Side-chain changes in a minibinder against tubulin-specific chaperone A

Tubulin-specific chaperone A is a helical protein that assists the folding of β-tubulin.

Target sequence: MSAEARQLKIKTGVVKRLAKEITMYQKEAEKQQARIQNLIDTGADEHDVRKQKEVLQESLVMIPDTQRRLQEAFADLEEFTQTVTDLKETPEFEAASAILEEARPQLSAEY

The site lay across the target's helices, from R6 to E28 and from E58 to E72. Basic residues such as R6, R17 and R69 shared it with acidic E28, E58 and D65 and nonpolar I10, V14 and M62.

The binder had 65 residues and faced the site with two helices.

Starting sequence: MSREERIDRMIRRALKPALKFLEKEVEEILEENGELSEEDIRYLIEYAEADLKDILRHYERLKRQ

Computed backbone of the complex, before any changes:
């Protein structure tokens, strides 16, 4: 594997991980919202509801921070693919192109 | 909570998935190959470096705000 192909794999992995983290925080927030609603519906103590709302807020705060990190990693990968066009037929380039396409909608998502 | 405490929590939340991903990558390679080749080691170390540098830039940005 050439040094440039390895860099494609690394940069692709960073974008993929950050995109997955955004989804993880979104799912965590959805789970906490459902848990909060269940606590309210079953008459749980006010203290328990308040604690779960704090957990929800922590997940919500992480999304915009992770999105900014994703934007930077995405731009870095996208720029790099434009410099290594001689690698277009490699698995690493295909994976990079795929993650760029898959992650692009997450760059402009509002949270 | 103070600004420093908030930054600490955010950085901890960023570090944990990065470390877990690296651990999982090592486990998967060992499961498939039984060992880490020179290419595997180089990839793992360079990937970890890229991830940690991203988190460091994030920390530095948070401190400037």
């Amino acid at each position: 594997m050439s040094a440039e192909a390895r860099q494609l794999k690394i940069k692709t992995g960073v974008v993929k991980r950050l995109a997955k983290e955004i989804t993880m925080y979104q799912k965590e927030a959805e789970k906490q919202q459902a848990r909060i609603q269940n606590l309210i519906d079953t008459g749980a103590d006010e203290h328990d509801v308040r604690k779960q709302k704090e957990v929800l807020q922590e997940s919500l705060v992480m999304i915009p921070d992770t999105q900014r990190r994703l934007q930077e990693a995405f731009a870095d990968l996208e720029e790099f693919t434009q410099t290594v066009t001689d690698l277009k037929e490699t698995p690493e380039f295909e994976a990079a192109s795929a993650i760029l396409e898959e992650a692009r909608p997450q760059l402009s998502a509002e949270y | 909570m103070s600004r420093e405490e908030r930054i600490d929590r955010m950085i901890r939340r960023a570090l944990k998935p990065a470390l877990k991903f690296l651990e999982k990558e090592v486990e998967e390679i060992l499961e498939e190959n039984g060992e880490l080749s020179e290419e595997d080691i180089r990839y793992l170390i360079e990937y970890a470096e890229a991830d940690l540098k991203d988190i460091l830039r994030h920390y530095e940005r948070l401190k400037r705000q």

Every structure and binding outcome here was computed, and none came from experiment. Each mutant was built from and compared with the parent sequence, meaning the best design up to that point. Changes always refer to binder positions.

1. Variant R13T/F21L/R57K was predicted to be strongly affinity-lowering. In the parent sequence, binder R13 on helix 1 formed salt bridges with target E28 and E58, lay against Y25 and M62, and made a backbone hydrogen bond to Y25. Binder F21 rested on target R17, while binder R57 only grazed target E72. The mutant could not be placed reliably on the target. Threonine lacks arginine's reach and charge, making R13T a plausible cause, but the changes were not tested separately.

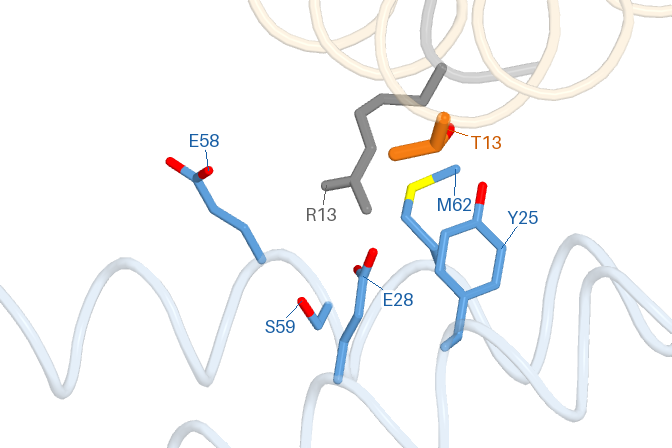
R13T near target Y25, E28, E58, S59 and M62, with the old side chain gray, the new one orange and target residues blue. These views use one predicted model apiece and draw its polar contacts as dashes; the description keeps to bonds found in a majority of the models.

2. With M10R/P17F/Y47D, predicted binding weakened. The binder shifted on the target. Its M10 had lain against target V61, M62 and D65, whereas arginine reached E28, E58 and S59. Binder F17 extended proline's contact with target E21 to R17 and K20. On helix 2, binder Y47 had covered target I10, G13 and V14; aspartate kept only V14 and paired with R17 and R69. The new salt bridges may not have repaid the lost nonpolar contact, though no single change could be blamed.

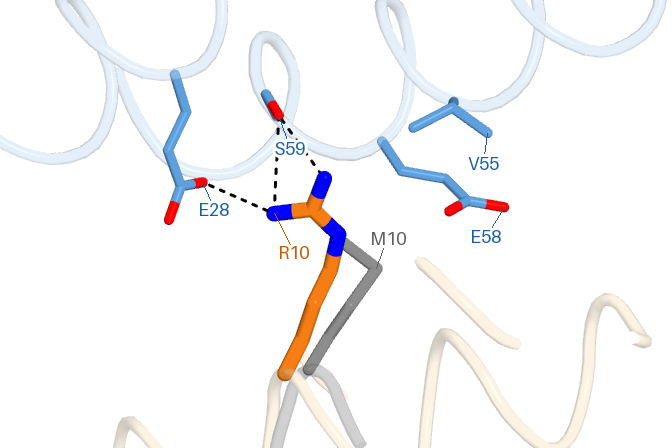
M10R near target E28, V55, E58 and S59, with the old binder laid onto the new pose.

3. When D54E was assessed, the binder far outperformed the parent sequence in predicted affinity. Binder D54, on helix 2, had paired with target R69 but sat near the like-charged E72. Glutamate kept that salt bridge, lay along R69 and also paired with target R17. Its extra methylene probably let the same negative charge reach both arginines. D54E was carried forward.

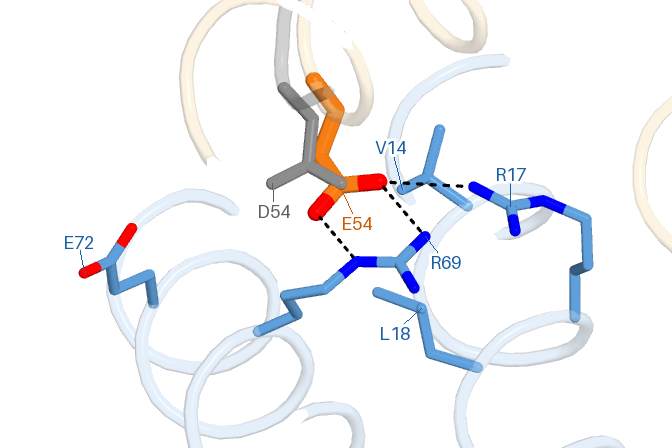
D54E among target V14, R17, L18, R69 and E72.

4. After Y47F, the binder was expected to show a gain in affinity over the parent sequence. Both rings covered target I10, G13 and V14, so the contacts alone did not explain the gain. One inference is that this nonpolar patch gave the tyrosine hydroxyl no partner to replace the water it shed. That would also fit the poorer result of the mutant with aspartate here. Y47F was kept alongside D54E.

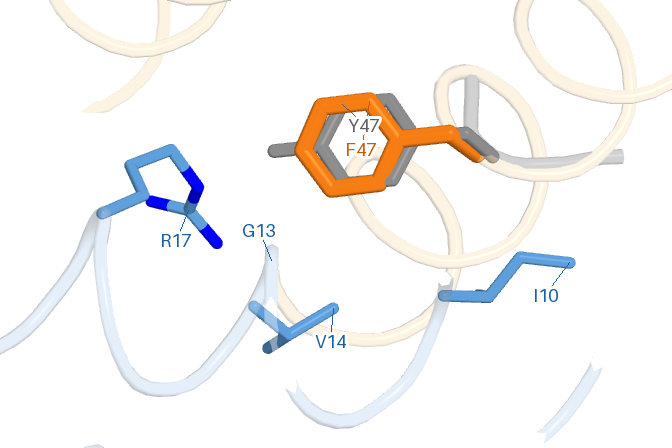
Y47F beside target I10, G13, V14 and R17.

5. Variant Y43N was annotated as affinity-lowering in the prediction. Binder Y43, one turn from F47, had lain against target K9 and I10. Asparagine exchanged those contacts for a hydrogen bond to target R6, and binder R42 stopped leaning on R6. A broad ring over isoleucine and the hydrocarbon stem of lysine was probably worth more than a small polar contact. Tyrosine stayed.

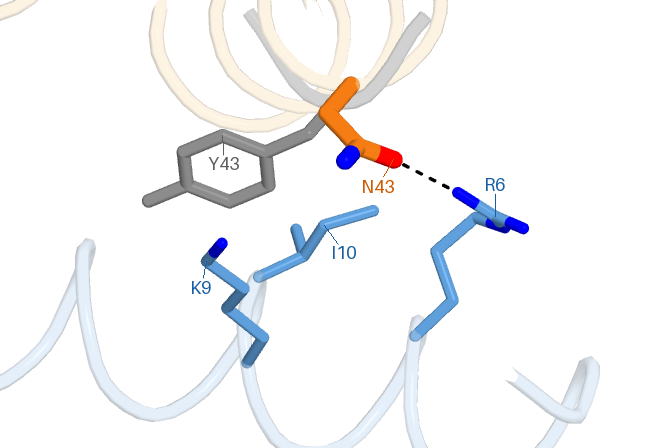
Y43N beside target R6, K9 and I10.

6. With E46V, modelled binding weakened sharply. Binder E46, on helix 2, had formed a salt bridge with target R6. Valine could not, and settled against target I10. Binder Y59 gained contact with target R69, while the hydrogen bond from binder R13 to target S59 disappeared. The result suggested that nonpolar contact at position 46 was a poor substitute for pairing with R6.

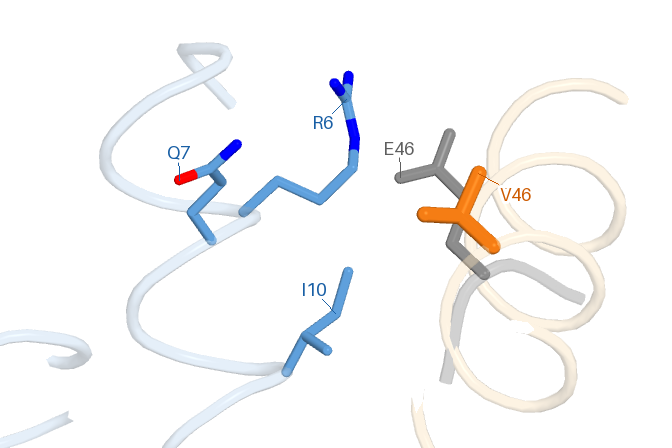
E46V beside target R6, Q7 and I10.

7. On assessment of R13F/E46D/R61K, the binder fell far below the parent sequence in predicted affinity. Binder F13 kept the backbone hydrogen bond to target Y25 and contact with M62, but lost arginine's polar links to E28, E58 and S59. Binder D46 retained its charge yet hardly reached target R6. Binder K61 preserved the salt bridge with target E72. Positions 13 and 46 were therefore the likelier sources of the loss, in unknown proportion.

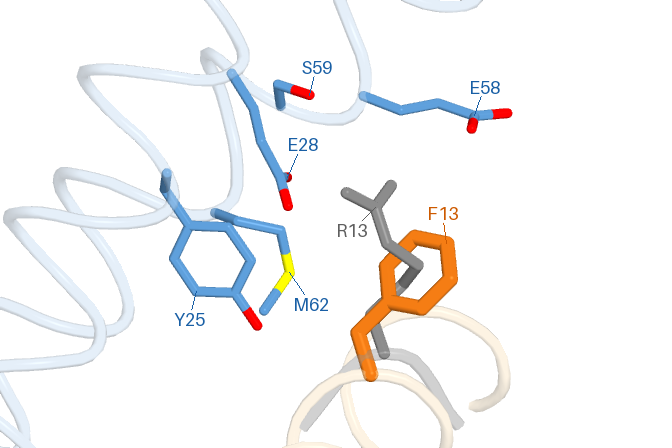
R13F among target Y25, E28, E58, S59 and M62.

8. After I55Y, the binder was predicted to lose affinity relative to the parent sequence. On helix 2, isoleucine and tyrosine alike only brushed target R69, so the larger ring added no real contact. Elsewhere, binder R13 lost its backbone hydrogen bond to target Y25, and binder A18 left target R17. The effect may have been indirect, as the local contacts did not account for it.

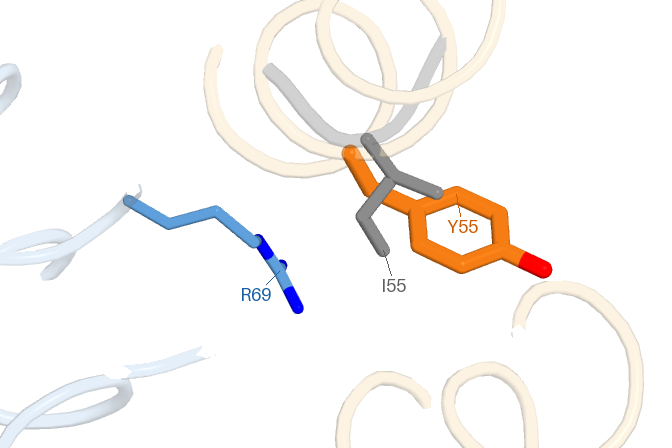
I55Y near target R69.

9. Variant A50I was computed to be affinity-lowering. Binder A50, on helix 2, had scarcely met target I10, and isoleucine made firm contact with it. Binder Y43 also gained contact with target R6, but binder R13 lost its hydrogen bond to target S59 and binder F21 left target K20. The branched side chain may have disturbed the seating of the helices, offsetting an apparently good hydrophobic match.

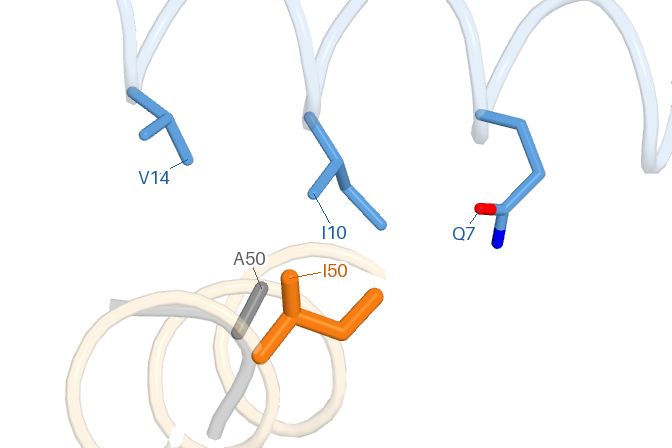
A50I beside target Q7, I10 and V14.

10. With P17N, predicted binding held about steady. Asparagine, on helix 1, kept proline's contacts with target E21 and M24 and added a hydrogen bond to Y25. Meanwhile, binder R13 lost its backbone hydrogen bond to that same tyrosine, and binder M10 left target V61. Gains and losses seemed to cancel, and the parent sequence kept its proline.

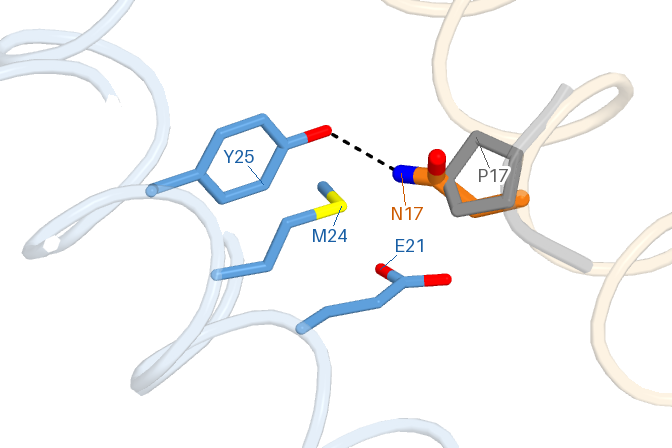
P17N beside target E21, M24 and Y25.

11. Assessed with F21M, the binder was predicted to underperform the parent sequence by a wide margin. Binder F21 had spread over target K16, R17 and K20. Methionine touched G13, K16 and R17, giving up K20, and further along helix 1 binder M10 and R13 lost some contacts. A flat, rigid ring probably suited these long basic side chains better than a flexible chain did. The earlier mutant containing F21L was consistent with that reading.

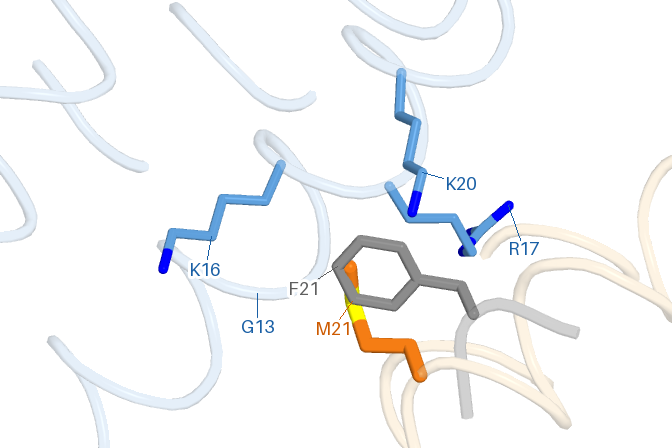
F21M among target G13, K16, R17 and K20.

12. After M10R/A18S/Y59K, the binder was expected to show a large loss in affinity. Binder R10 paired with target D65 and still touched M62, but lacked methionine's contact with V61. Binder S18 rested on target R17, as alanine had. Binder Y59 had lain against target D65 and hydrogen-bonded to it, whereas lysine found no lasting partner. Binder R13 also lost its salt bridge with target E58. Positions 10 and 59 were both suspects, but neither was isolated.

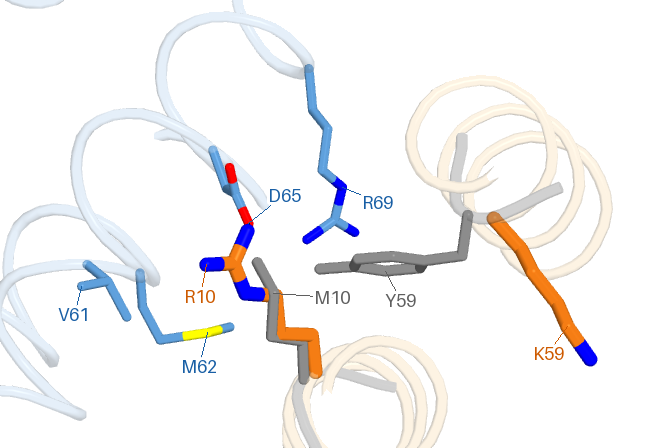
M10R and Y59K near target V61, M62, D65 and R69.

13. Variant E39D/R42E/D51Q was predicted to be affinity-enhancing. All three changes lay on helix 2. Binder E39 had hydrogen-bonded to the backbone of target M1, while aspartate only skimmed R6. R42E removed a positive charge from beside target R6, though the glutamate made little contact. Binder Q51 replaced aspartate's salt bridge to target R17 with a hydrogen bond and also touched V14. Nearby, binder E54 gained target V14 and binder E46 gained target I10, while binder F47 drew away from target I10 and G13. Reduced repulsion and a closer fit over V14 were both possible explanations, and the changes were carried forward together.

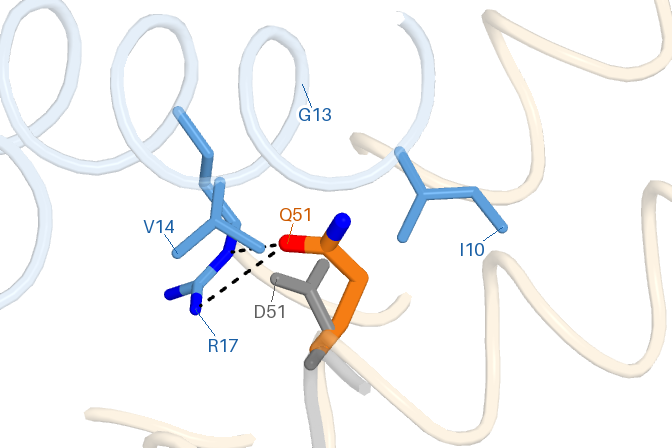
D51Q beside target I10, G13, V14 and R17.

14. With A18W, computed binding weakened. Binder A18, on helix 1, had sat against target R17, but tryptophan made no stable contact with the target. Binder R13 also lay less closely against target E58. The indole was probably too bulky for a place where alanine, and earlier serine, had touched R17.

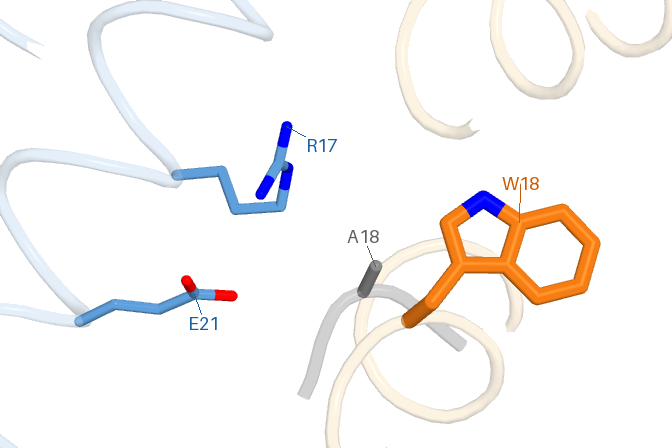
A18W near target R17 and E21.

15. When E46Y was assessed, the binder trailed the parent sequence badly in predicted affinity. Binder E46 had paired with target R6 and lain against I10, and tyrosine only grazed them. Binder E42 took up a salt bridge with R6 without rescuing the mutant, while binder R13 lost its pairing with target E58. Together with the valine and aspartate mutants, this suggested that position 46 needed both the charge and the length of glutamate.

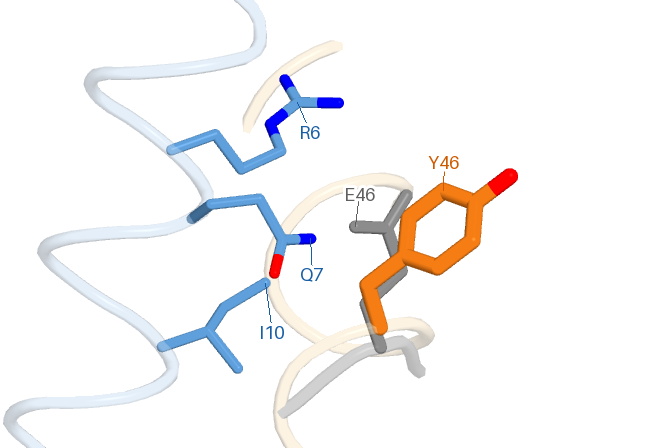
E46Y beside target R6, Q7 and I10.

16. After K24E, the binder was predicted to be roughly at parity with the parent sequence. Binder K24, on helix 1, had placed a positive charge near target K20, and glutamate turned that into a salt bridge. Binder A18, however, lost contact with target R17. An ion pair at the edge of an interface competes with water, which may explain the lack of benefit. The change was not kept.

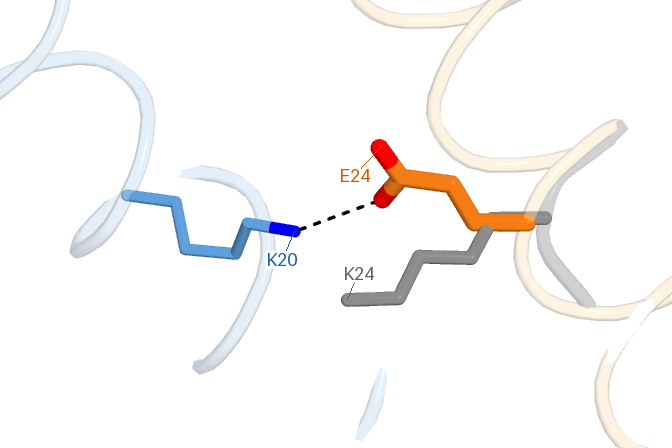
K24E beside target K20.

17. Variant M10F/A14W/P17M was annotated as lowering predicted affinity. Of methionine's contacts with target V61, M62 and D65, binder F10 kept only M62. Binder W14 hydrogen-bonded to target Y25 and met M62 and R69, which alanine had hardly reached. Binder M17 added target R17 and K20 to proline's E21 and M24. Yet binder R13 lost its hold on target E58 and M62. The added bulk on helix 1 may have crowded that arginine, although the individual effects remained unresolved.

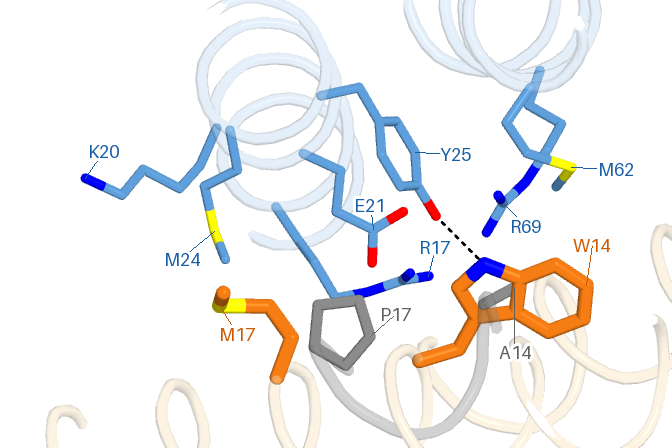
P17M and A14W among target R17, K20, E21, M24, Y25, M62 and R69.

The best design overall was mutant 13, carrying E39D/R42E/Y47F/D51Q/D54E. Its predicted binding was far better than that of the starting sequence, and its interface was modelled with confidence.

Final sequence: MSREERIDRMIRRALKPALKFLEKEVEEILEENGELSEDDIEYLIEFAEAQLKEILRHYERLKRQ

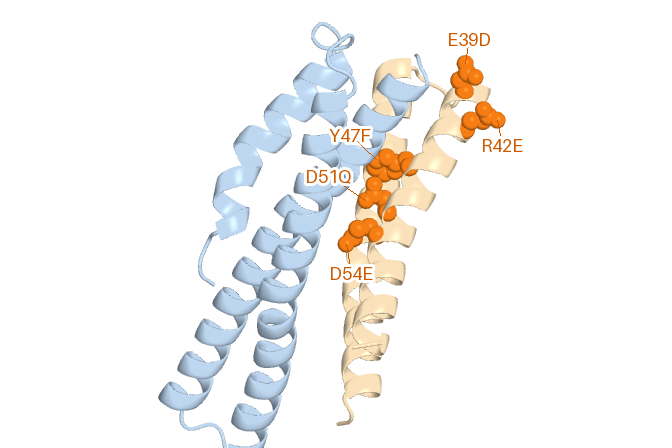
The final complex, with the target pale blue, the binder pale orange and side chains that differ from the start as orange spheres.

On helix 2, the predictions favored long acidic side chains facing the target's arginines: binder E46 for target R6, and binder E54 for target R17 and R69. They favored aromatic rings near target I10, with tyrosine at binder position 43 and phenylalanine at 47, although the latter's contacts loosened in the final model. Binder D39, E42 and Q51 were supported only as a group. Binder H58 and Y59 hydrogen-bonded to target D65 and binder R61 paired with target E72, but none was tested alone.

On helix 1, the predictions favored phenylalanine at binder position 21, against target K16 and R17, and a small residue at 18. They also pointed to keeping binder R13 for target E28 and E58, and binder M10 for target V61 and M62, though these were changed only in combinations. Binder positions 17 and 24 tolerated asparagine and glutamate, respectively, without gain.

The predictions argued against extra bulk at binder positions 18, 50 and 55, against replacing the rings at 21 and 43, and against giving up glutamate at 46. A new hydrogen bond or salt bridge was no assurance of better predicted binding, especially when it displaced existing contacts.